# A nanobody against molybdopterin-guanine dinucleotide biosynthesis protein A

The target is molybdopterin-guanine dinucleotide biosynthesis protein A from Corynebacterium kutscheri, or possibly one domain of it.

Target sequence: MVDQPMKHAIILAGGRSQRMGIDKLSLVNGSTTMLAAVCESARCYADQLWVVGSQRPGLGTDVCFVRENPPFSGPAAGIMAAVRCMPMIGETLILAGDLAHPEEIVHLLATASIPKDKDGVILVDESGWKQFLCAKYSLQSLHNIHSTAINVAVKRLFSNLDFHNIYVSKFLVDDIDIPEKAAAYGFKSEKTGVKFRLALPNFTDGAS

The site spans three main stretches of the target: glycines and arginines from G14 to R19, a patch from F72 to P75, and a loop running into a helix from N151 to R156.

Starting nanobody: EVQLVESGGGLVQAGGSLRLSCVASGITISGQYMAWYRQPPGNERDWVATIDGGETGYADSVKGRFTVSRDNAKNTLYLQMNSLEPEDTATYYCWDELFDIWGQGTLVTVSS

This is the structural model for those sequences.
């Protein structure tokens, strides 16, 4: 009897925290870091989490950490290092570690099916930019990529994949990249002890 | 329009220093995975240095001599090059990983 394939998520914990002069992936909202919030959201979908980046506490014991080799081979190399550890068949999310709205993103991706003639489902913002780190991928499609991925842009690595697009506002795919924005989403620096209130802007959905 | 524009190249004697700049327009480079590459005359483009948020990495040939940095307020990536050698002669390019865009390059010539 063949069991249901495990669902996976790859979360990128790159060094983007220096935007704010502090490690933004270590910022907290109550007891939750940005990276931990993305990981927790991904658990609503995935049975196995893969974090591409340096080990960090507070993510749970069920997380597998993966790094590209050699170092500084780029995010695409990190993604493919994780893929090489995964089954040939199934699905994985690929998510940035600093998403402002990880719960909503995971919900959209989890409830969307990959059409049989497509390689994945991807969020596309108002400007037409495909969000390769807010997407769901077929594992078979990822395993069929014939590239070292060393110092290859993520968008180039995935340029020949064919996606079903879900169009979203730029607000949804926002990342947290400055201290004022972190404060608006309720995050604080552990070093300062400053509390940030979680505040989500109101938005109008033209569909309702 | 999204652009990267390098500047600061020129002729310098061996042992000298230069600082290259890469100014971005149409995108915000804060926190981006970015790199410097160089293309020596008649050769392939080689990796020089990377900045990824607060992490930096360097090719063995430039370690200890070159420093990559970023000024978010000016939306500019820098490459500080010290103790220059004739082998550092090349056209230097900056690269932004997210948008997969390259600058047009700036020529550095190191004379003996």
């Amino acid at each position: 009897m063949v069991d249901q394939p495990m669902k996976h998520a790859i979360i990128l914990a790159g060094g983007r925290s220096q935007r704010m002069g502090i490690d933004k992936l270590s910022l907290v909202n109550g007891s939750t870091t940005m990276l931990a919030a993305v990981c927790e959201s991904a658990r609503c979908y995935a049975d196995q989490l893969w974090v591409v980046g340096s080990q960090r506490p507070g993510l749970g014991t069920d997380v597998c950490f993966v790094r590209e080799n050699p170092p500084f081979s780029g995010p695409a190399a990190g993604i493919m290092a994780a893929v090489r550890c995964m089954p040939m068949i199934g699905e994985t999310l690929i998510l940035a570690g600093d998403l402002a709205h990880p719960e909503e993103i995971v919900h959209l991706l989890a409830t969307a099916s990959i059409p049989k003639d497509k390689d994945g489902v991807i969020l596309v913002d108002e400007s037409g930019w495909k969000q390769f780190l807010c997407a769901k991928y077929s594992l078979q499609s990822l395993h069929n990529i014939h590239s070292t991925a060393i110092n290859v842009a993520v968008k180039r690595l995935f340029s020949n994949l064919d996606f079903h697009n879900i169009y979203v506002s730029k607000f949804l795919v926002d990342d947290i990249d400055i201290p004022e924005k972190a404060a608006a989403y309720g995050f604080k620096s552990e070093k300062t002890g400053v509390k940030f209130r979680l505040a989500l802007p109101n938005f109008t959905d033209g569909a309702s | 329009e999204v652009q990267l524009v390098e500047s600061g190249g020129g002729l310098v004697q061996a042992g000298g220093s230069l600082r290259l700049s890469c100014v971005a327009s149409g995108i915000t480079i804060s926190g981006q995975y970015m790199a410097w590459y160089r293309q020596p005359p008649g050769n392939e483009r080689d990796w020089v240095a990377t900045i990824d948020g607060g992490e930096t990495g360097y090719a063995d040939s430039v370690k200890g001599r070159f420093t990559v940095s970023r000024d978010n307020a000016k939306n500019t990536l820098y490459l500080q090059m010290n103790s220059l050698e004739p082998e550092d002669t090349a056209t230097y390019y900056c690269w932004d990983e997210l948008f997969d865009i390259w600058g047009q390059g700036t020529l550095v010539t190191v004379s003996s």

All structures here are modelled, and every statement about binding is a prediction from those models, not a measurement. Numbering is sequential along each chain, with no antibody scheme, and residues are the nanobody's unless called the target's. Each mutant is built on the best design so far, the working design, and compared with it.

## CDR1 and CDR2 at the target's G15, R19 and F72

Q: G31 in CDR1 grazes target R16 and R19, and T50 in CDR2 packs on target F72. What do G31A and T50K do?

A: Computed binding goes down sharply, and no reliable pose emerges. A long, charged lysine may fit badly against the phenyl ring, though the alanine could also be responsible.

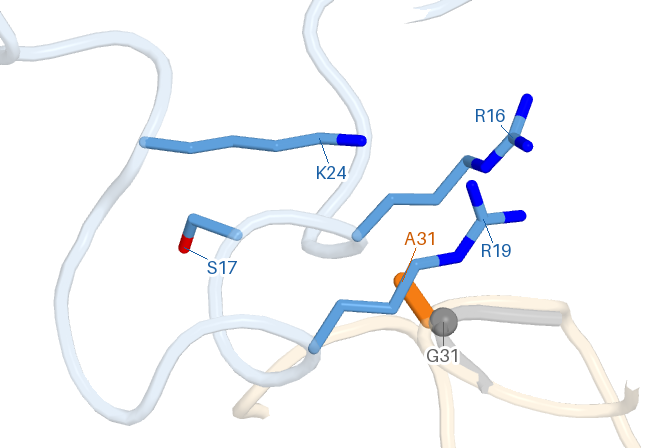
G31A, overlaid on the earlier pose near target R16 and R19, with the old side chain gray, the new one orange and the target blue. Dashes in these pictures mark polar contacts in a single prediction; some don't hold up in repeat predictions, and the text doesn't count them.

Q: In CDR2, G54 makes a backbone hydrogen bond with target G15, and G57 brushes target F72. How does G54A with G57S fare?

A: It is a much poorer predicted binder, with no dependable pose. The loop may need glycine's backbone freedom at one or both positions.

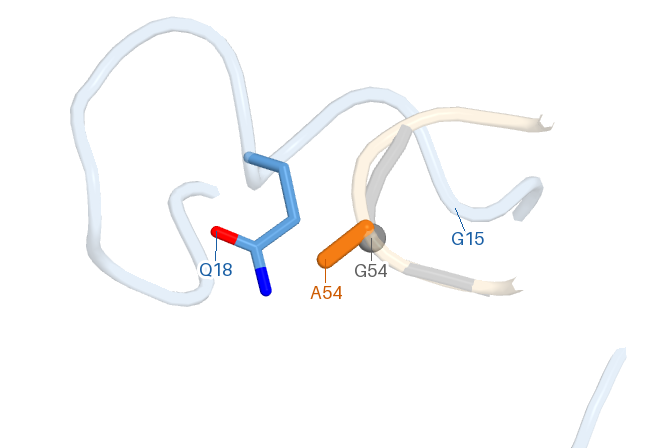
G54A, overlaid on the earlier pose near target G15 and Q18.

Q: S30 in CDR1 rests on target R19, which G31 grazes. What about S30D with G31P?

A: This mutant is far less likely to bind, by the model, and its placement is uncertain. Aspartate could pair with arginine, but proline restricts the backbone and may distort CDR1.

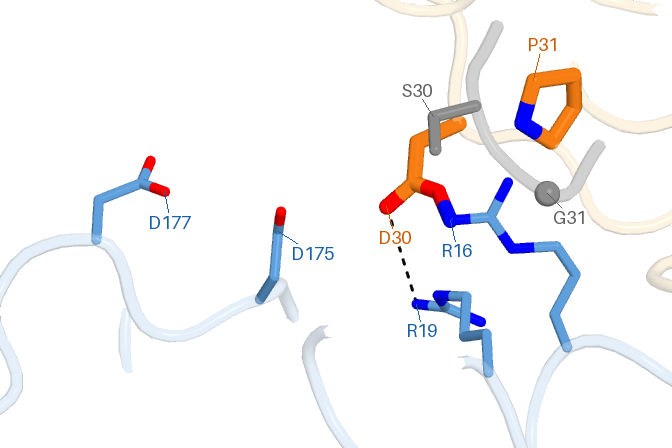
S30D and G31P near target R16, R19 and D177.

Q: Y33 in CDR1 hydrogen-bonds to the backbone of target F72 and G74 and packs on target G74 and P75. T50 lies against target F72. What follows from Y33V and T50Y?

A: The pair is predicted to bind much worse, with no trustworthy pose. Valine lacks tyrosine's reach and hydroxyl, and a ring at 50 may crowd the patch.

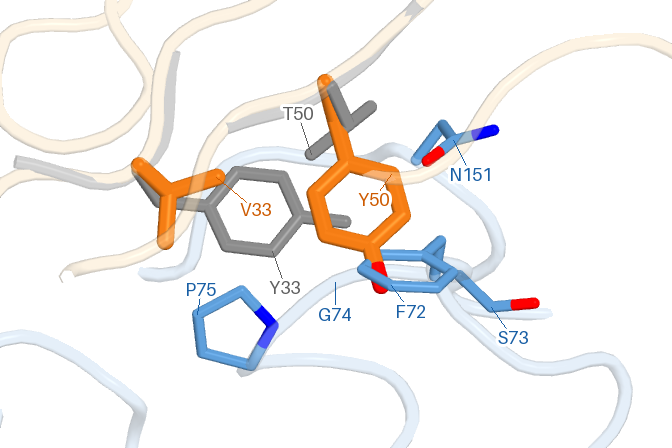
Y33V and T50Y, overlaid on the earlier pose near target F72, G74 and P75.

Q: D100 in CDR3 forms a salt bridge with target R156 and packs on target A153 and K155. How does D100E do alongside G31W, at the glycine skimming the target's arginines?

A: Computed binding falls steeply, and the model cannot place the nanobody with confidence. Glutamate keeps the charge, so bulky tryptophan is the likelier culprit, although neither is tested alone.

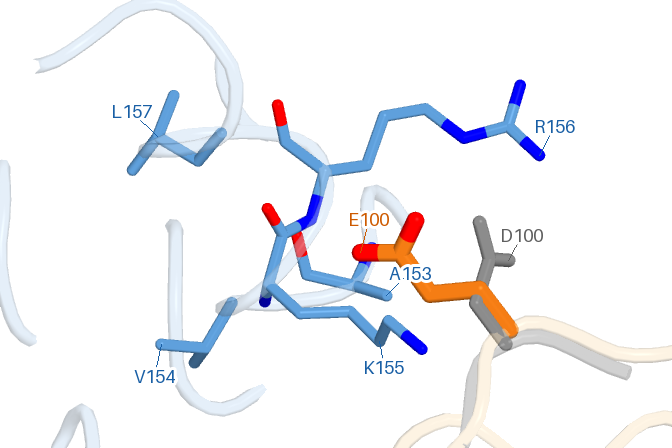
D100E, overlaid on the earlier pose near target A153, K155 and R156.

Q: S30 packs on target R19, and G53 in CDR2 shares a backbone hydrogen bond with target G15. What happens with S30D and G53E?

A: The result is a poorer predicted binder. E53 packs on target R16 but loses the backbone bond, while D30 leaves target R19 and just reaches target D177. Neither acid gains a salt bridge to offset these losses.

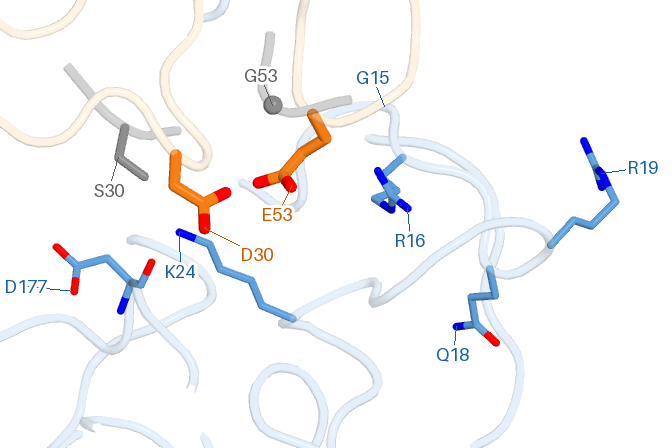
G53E and S30D near target G15, R16, R19 and D177.

Q: With S30 on target R19 and T50 on target F72, what do S30A and T50S bring?

A: The mutant is predicted to bind better, and both replacements enter the working design. A30 only grazes target R19, and S50 still packs on target F72. Y33 gains packing on target F72 and W95 on target N151, although D52 in CDR2 loses its hydrogen bond to the target's G15 backbone. Smaller side chains may let the aromatics settle closer.

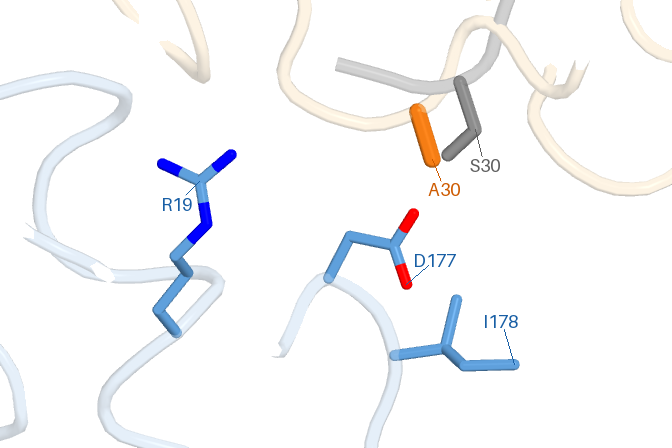
S30A near target R19, D177 and I178.

## Around the target's P75

Q: E97 in CDR3 packs on target P75 and A153 and hydrogen-bonds to the backbone of target V154. S50 sits against target F72. How do S50D and E97V fare?

A: Computed binding drops heavily, leaving no credible pose. Valine's side chain cannot make that hydrogen bond, and aspartate may bury a charge against the ring.

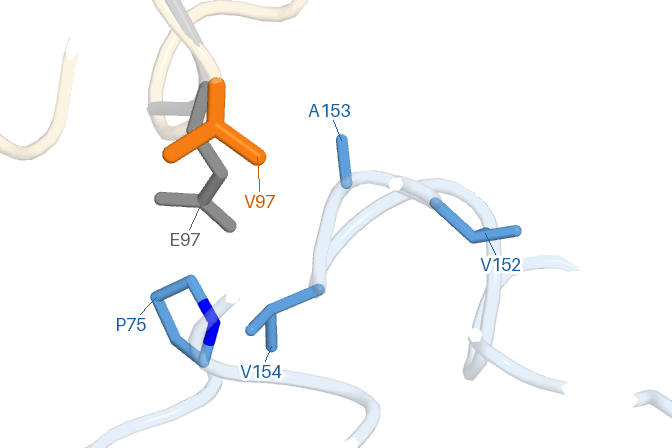
E97V, overlaid on the earlier pose near target P75, A153 and V154.

Q: G31 lightly touches target R19, while Y33 packs on the target's F72 patch and bonds to its backbone. What comes of G31D and Y33W?

A: By the model, this mutant is much less likely to bind. D31 packs on target R19 and hydrogen-bonds to its backbone, D52 regains its bond to target G15, and W33 packs along target F72 to P75. However, tyrosine's hydrogen bonds are gone, and that loss may outweigh the gains.

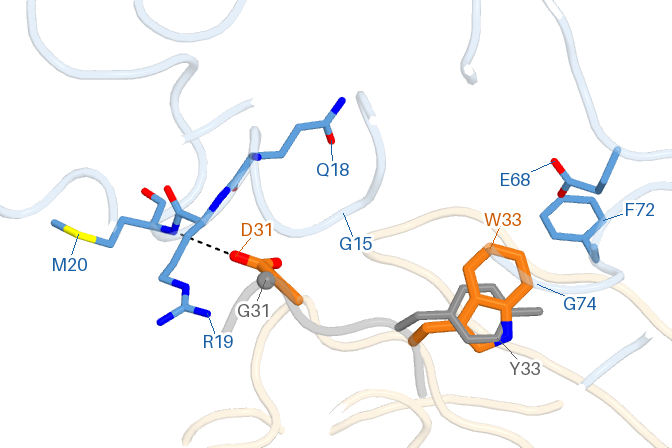
Y33W and G31D near target R19, F72 and G74.

Q: S50 touches target F72, and E97 bonds to the backbone of target V154. What about S50T with E97Y?

A: This is a far poorer predicted binder, lacking a convincing pose. The starting design accommodates T50, so suspicion falls on replacing the glutamate with a large, neutral ring.

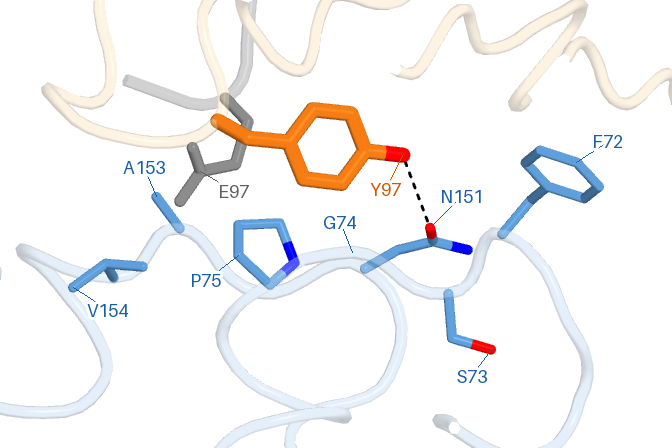
E97Y near target P75, A153 and V154.

## Position 52 and the target's glycines

Q: A30 skims target R19, and D52 lightly touches target G14, G15 and F72. What do A30K and D52Y do?

A: Computed binding goes down. Y52 packs on target G14, G15 and P75, and K30 on target R16. The lysine also brings positive charge close to target R19, and repulsion may cancel the benefit of added packing.

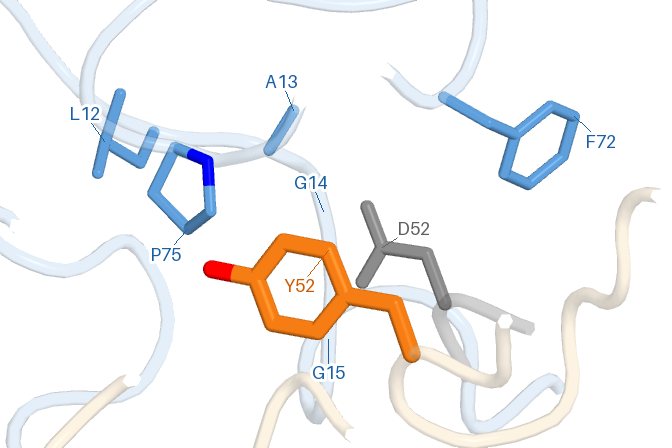
D52Y near target G14, G15 and P75.

Q: T28 in CDR1 has no lasting target contact, and D52 sits loosely by the target's glycines. How does T28H with D52I fare?

A: It is predicted to bind far worse. H28 makes no steady contact either, while I52 packs on target G14 and G15. A nonpolar side chain may suit that exposed backbone poorly.

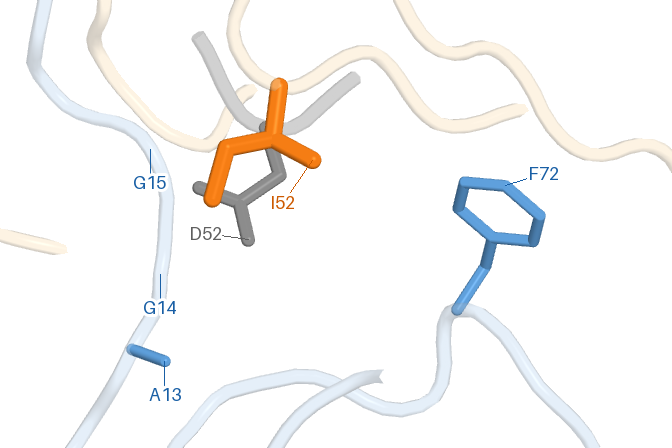
D52I near target G14, G15 and F72.

Q: At the same two positions, what about T28P and D52L?

A: The model makes this mutant much less likely to bind. P28 has no steady contact, L52 packs only on target G14, and S50 loses its packing on target F72. This again suggests that 52 prefers a polar group, though proline may also disturb CDR1.

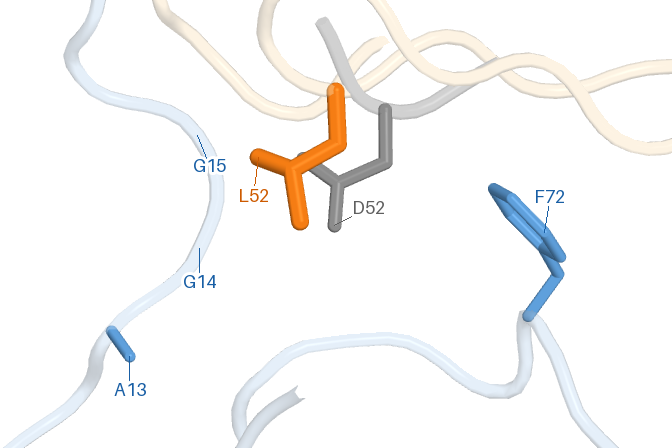
D52L near target G14, G15 and F72.

## Loop edges and aromatic contacts

Q: T28 remains without a steady contact, and L98 in CDR3 grazes target K155. What is the effect of T28G and L98F?

A: Computed binding goes up, and the working design takes on both replacements. G28 makes no steady contact, and F98 only brushes target R16 and K155. Elsewhere, G31 gains a backbone hydrogen bond with target R16, and D52 recovers its bond to target G15. The benefit may come indirectly, through how the loops sit, and cannot be assigned to either replacement.

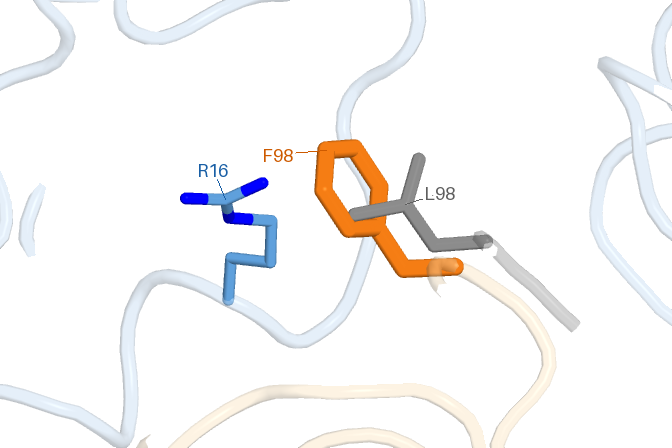
L98F near target R16.

Q: G28 has no lasting contact, and G57 just reaches target F72. What do G28D and G57S do?

A: The pair is a much poorer predicted binder, with no reliable pose. Such sparse contacts do not explain this, but both mutants carrying G57S lose their pose, hinting that this glycine shapes CDR2.

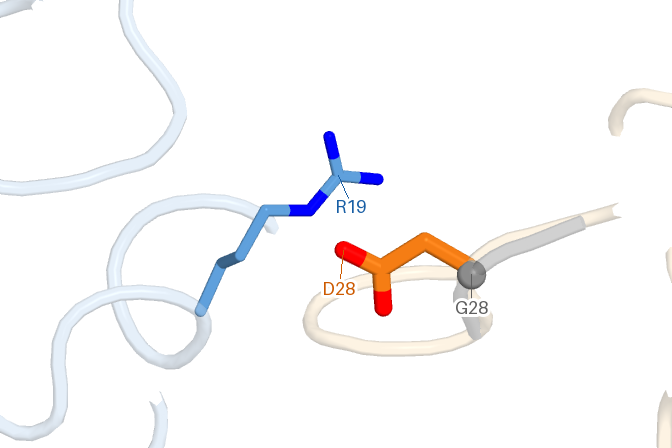
G28D, overlaid on the earlier pose near target R19.

Q: Y33 now packs on and hydrogen-bonds to target N151 as well as the target's F72 patch. W95 in CDR3 covers target N151, V152 and A153. How do Y33D and W95Y fare?

A: The mutant is predicted to bind much worse, and its pose is uncertain. Shrinking both side chains probably removes too much central packing.

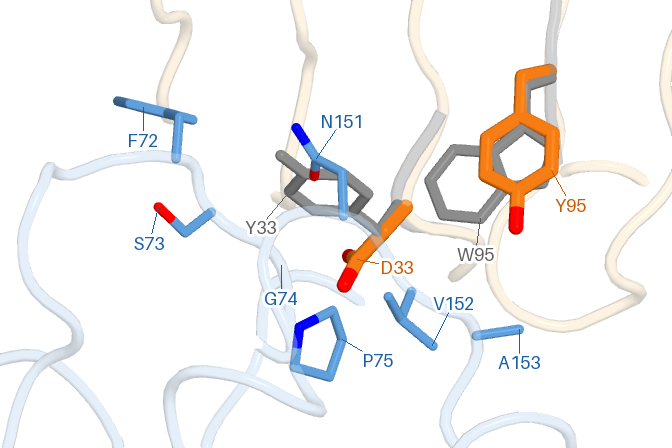
Y33D and W95Y, overlaid on the earlier pose near target F72, N151 and A153.

## What this target wants

The best design carries T28G, S30A, T50S and L98F. It is a better predicted binder than the start, with a moderately confident interface.

Final nanobody: EVQLVESGGGLVQAGGSLRLSCVASGIGIAGQYMAWYRQPPGNERDWVASIDGGETGYADSVKGRFTVSRDNAKNTLYLQMNSLEPEDTATYYCWDEFFDIWGQGTLVTVSS

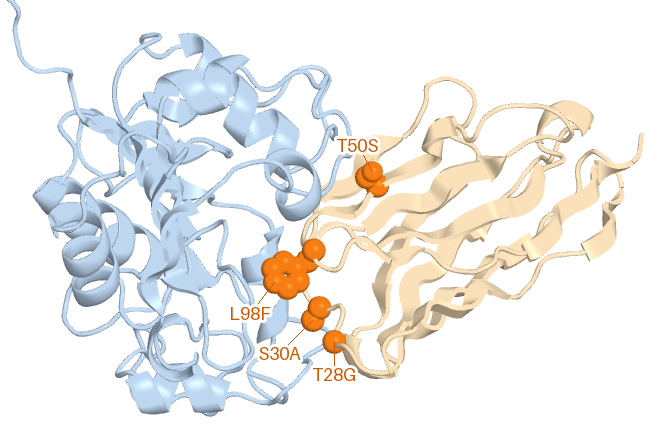
The whole final complex, with the target pale blue, the nanobody pale orange and side chains that differ from the start as orange spheres.

Because replacements come in pairs, preferences at single positions are inferences. The predictions favor tyrosine at 33, which both packs and hydrogen-bonds around target F72, G74 and N151, and a small, neutral residue at 50, which meets target F72 along with framework W47 and CDR2's E55. In CDR3, they favor keeping W95 over target N151 to A153, E97 bonded to the target's V154 backbone and D100 paired with target R156. F99 adds a backbone bond to target K155.

Along the target's G15 to R19, the predictions favor small residues and hydrogen bonds to the backbone: alanine at 30, glycine at 31 and aspartate at 52. Glycines at 53, 54 and 57 also appear worth keeping, as does the pairing of G28 with F98. They disfavor charge at 30 or 50, bulk at 31 or 50, hydrophobic side chains at 52, and trading the hydrogen bonds of Y33 or E97 for packing alone.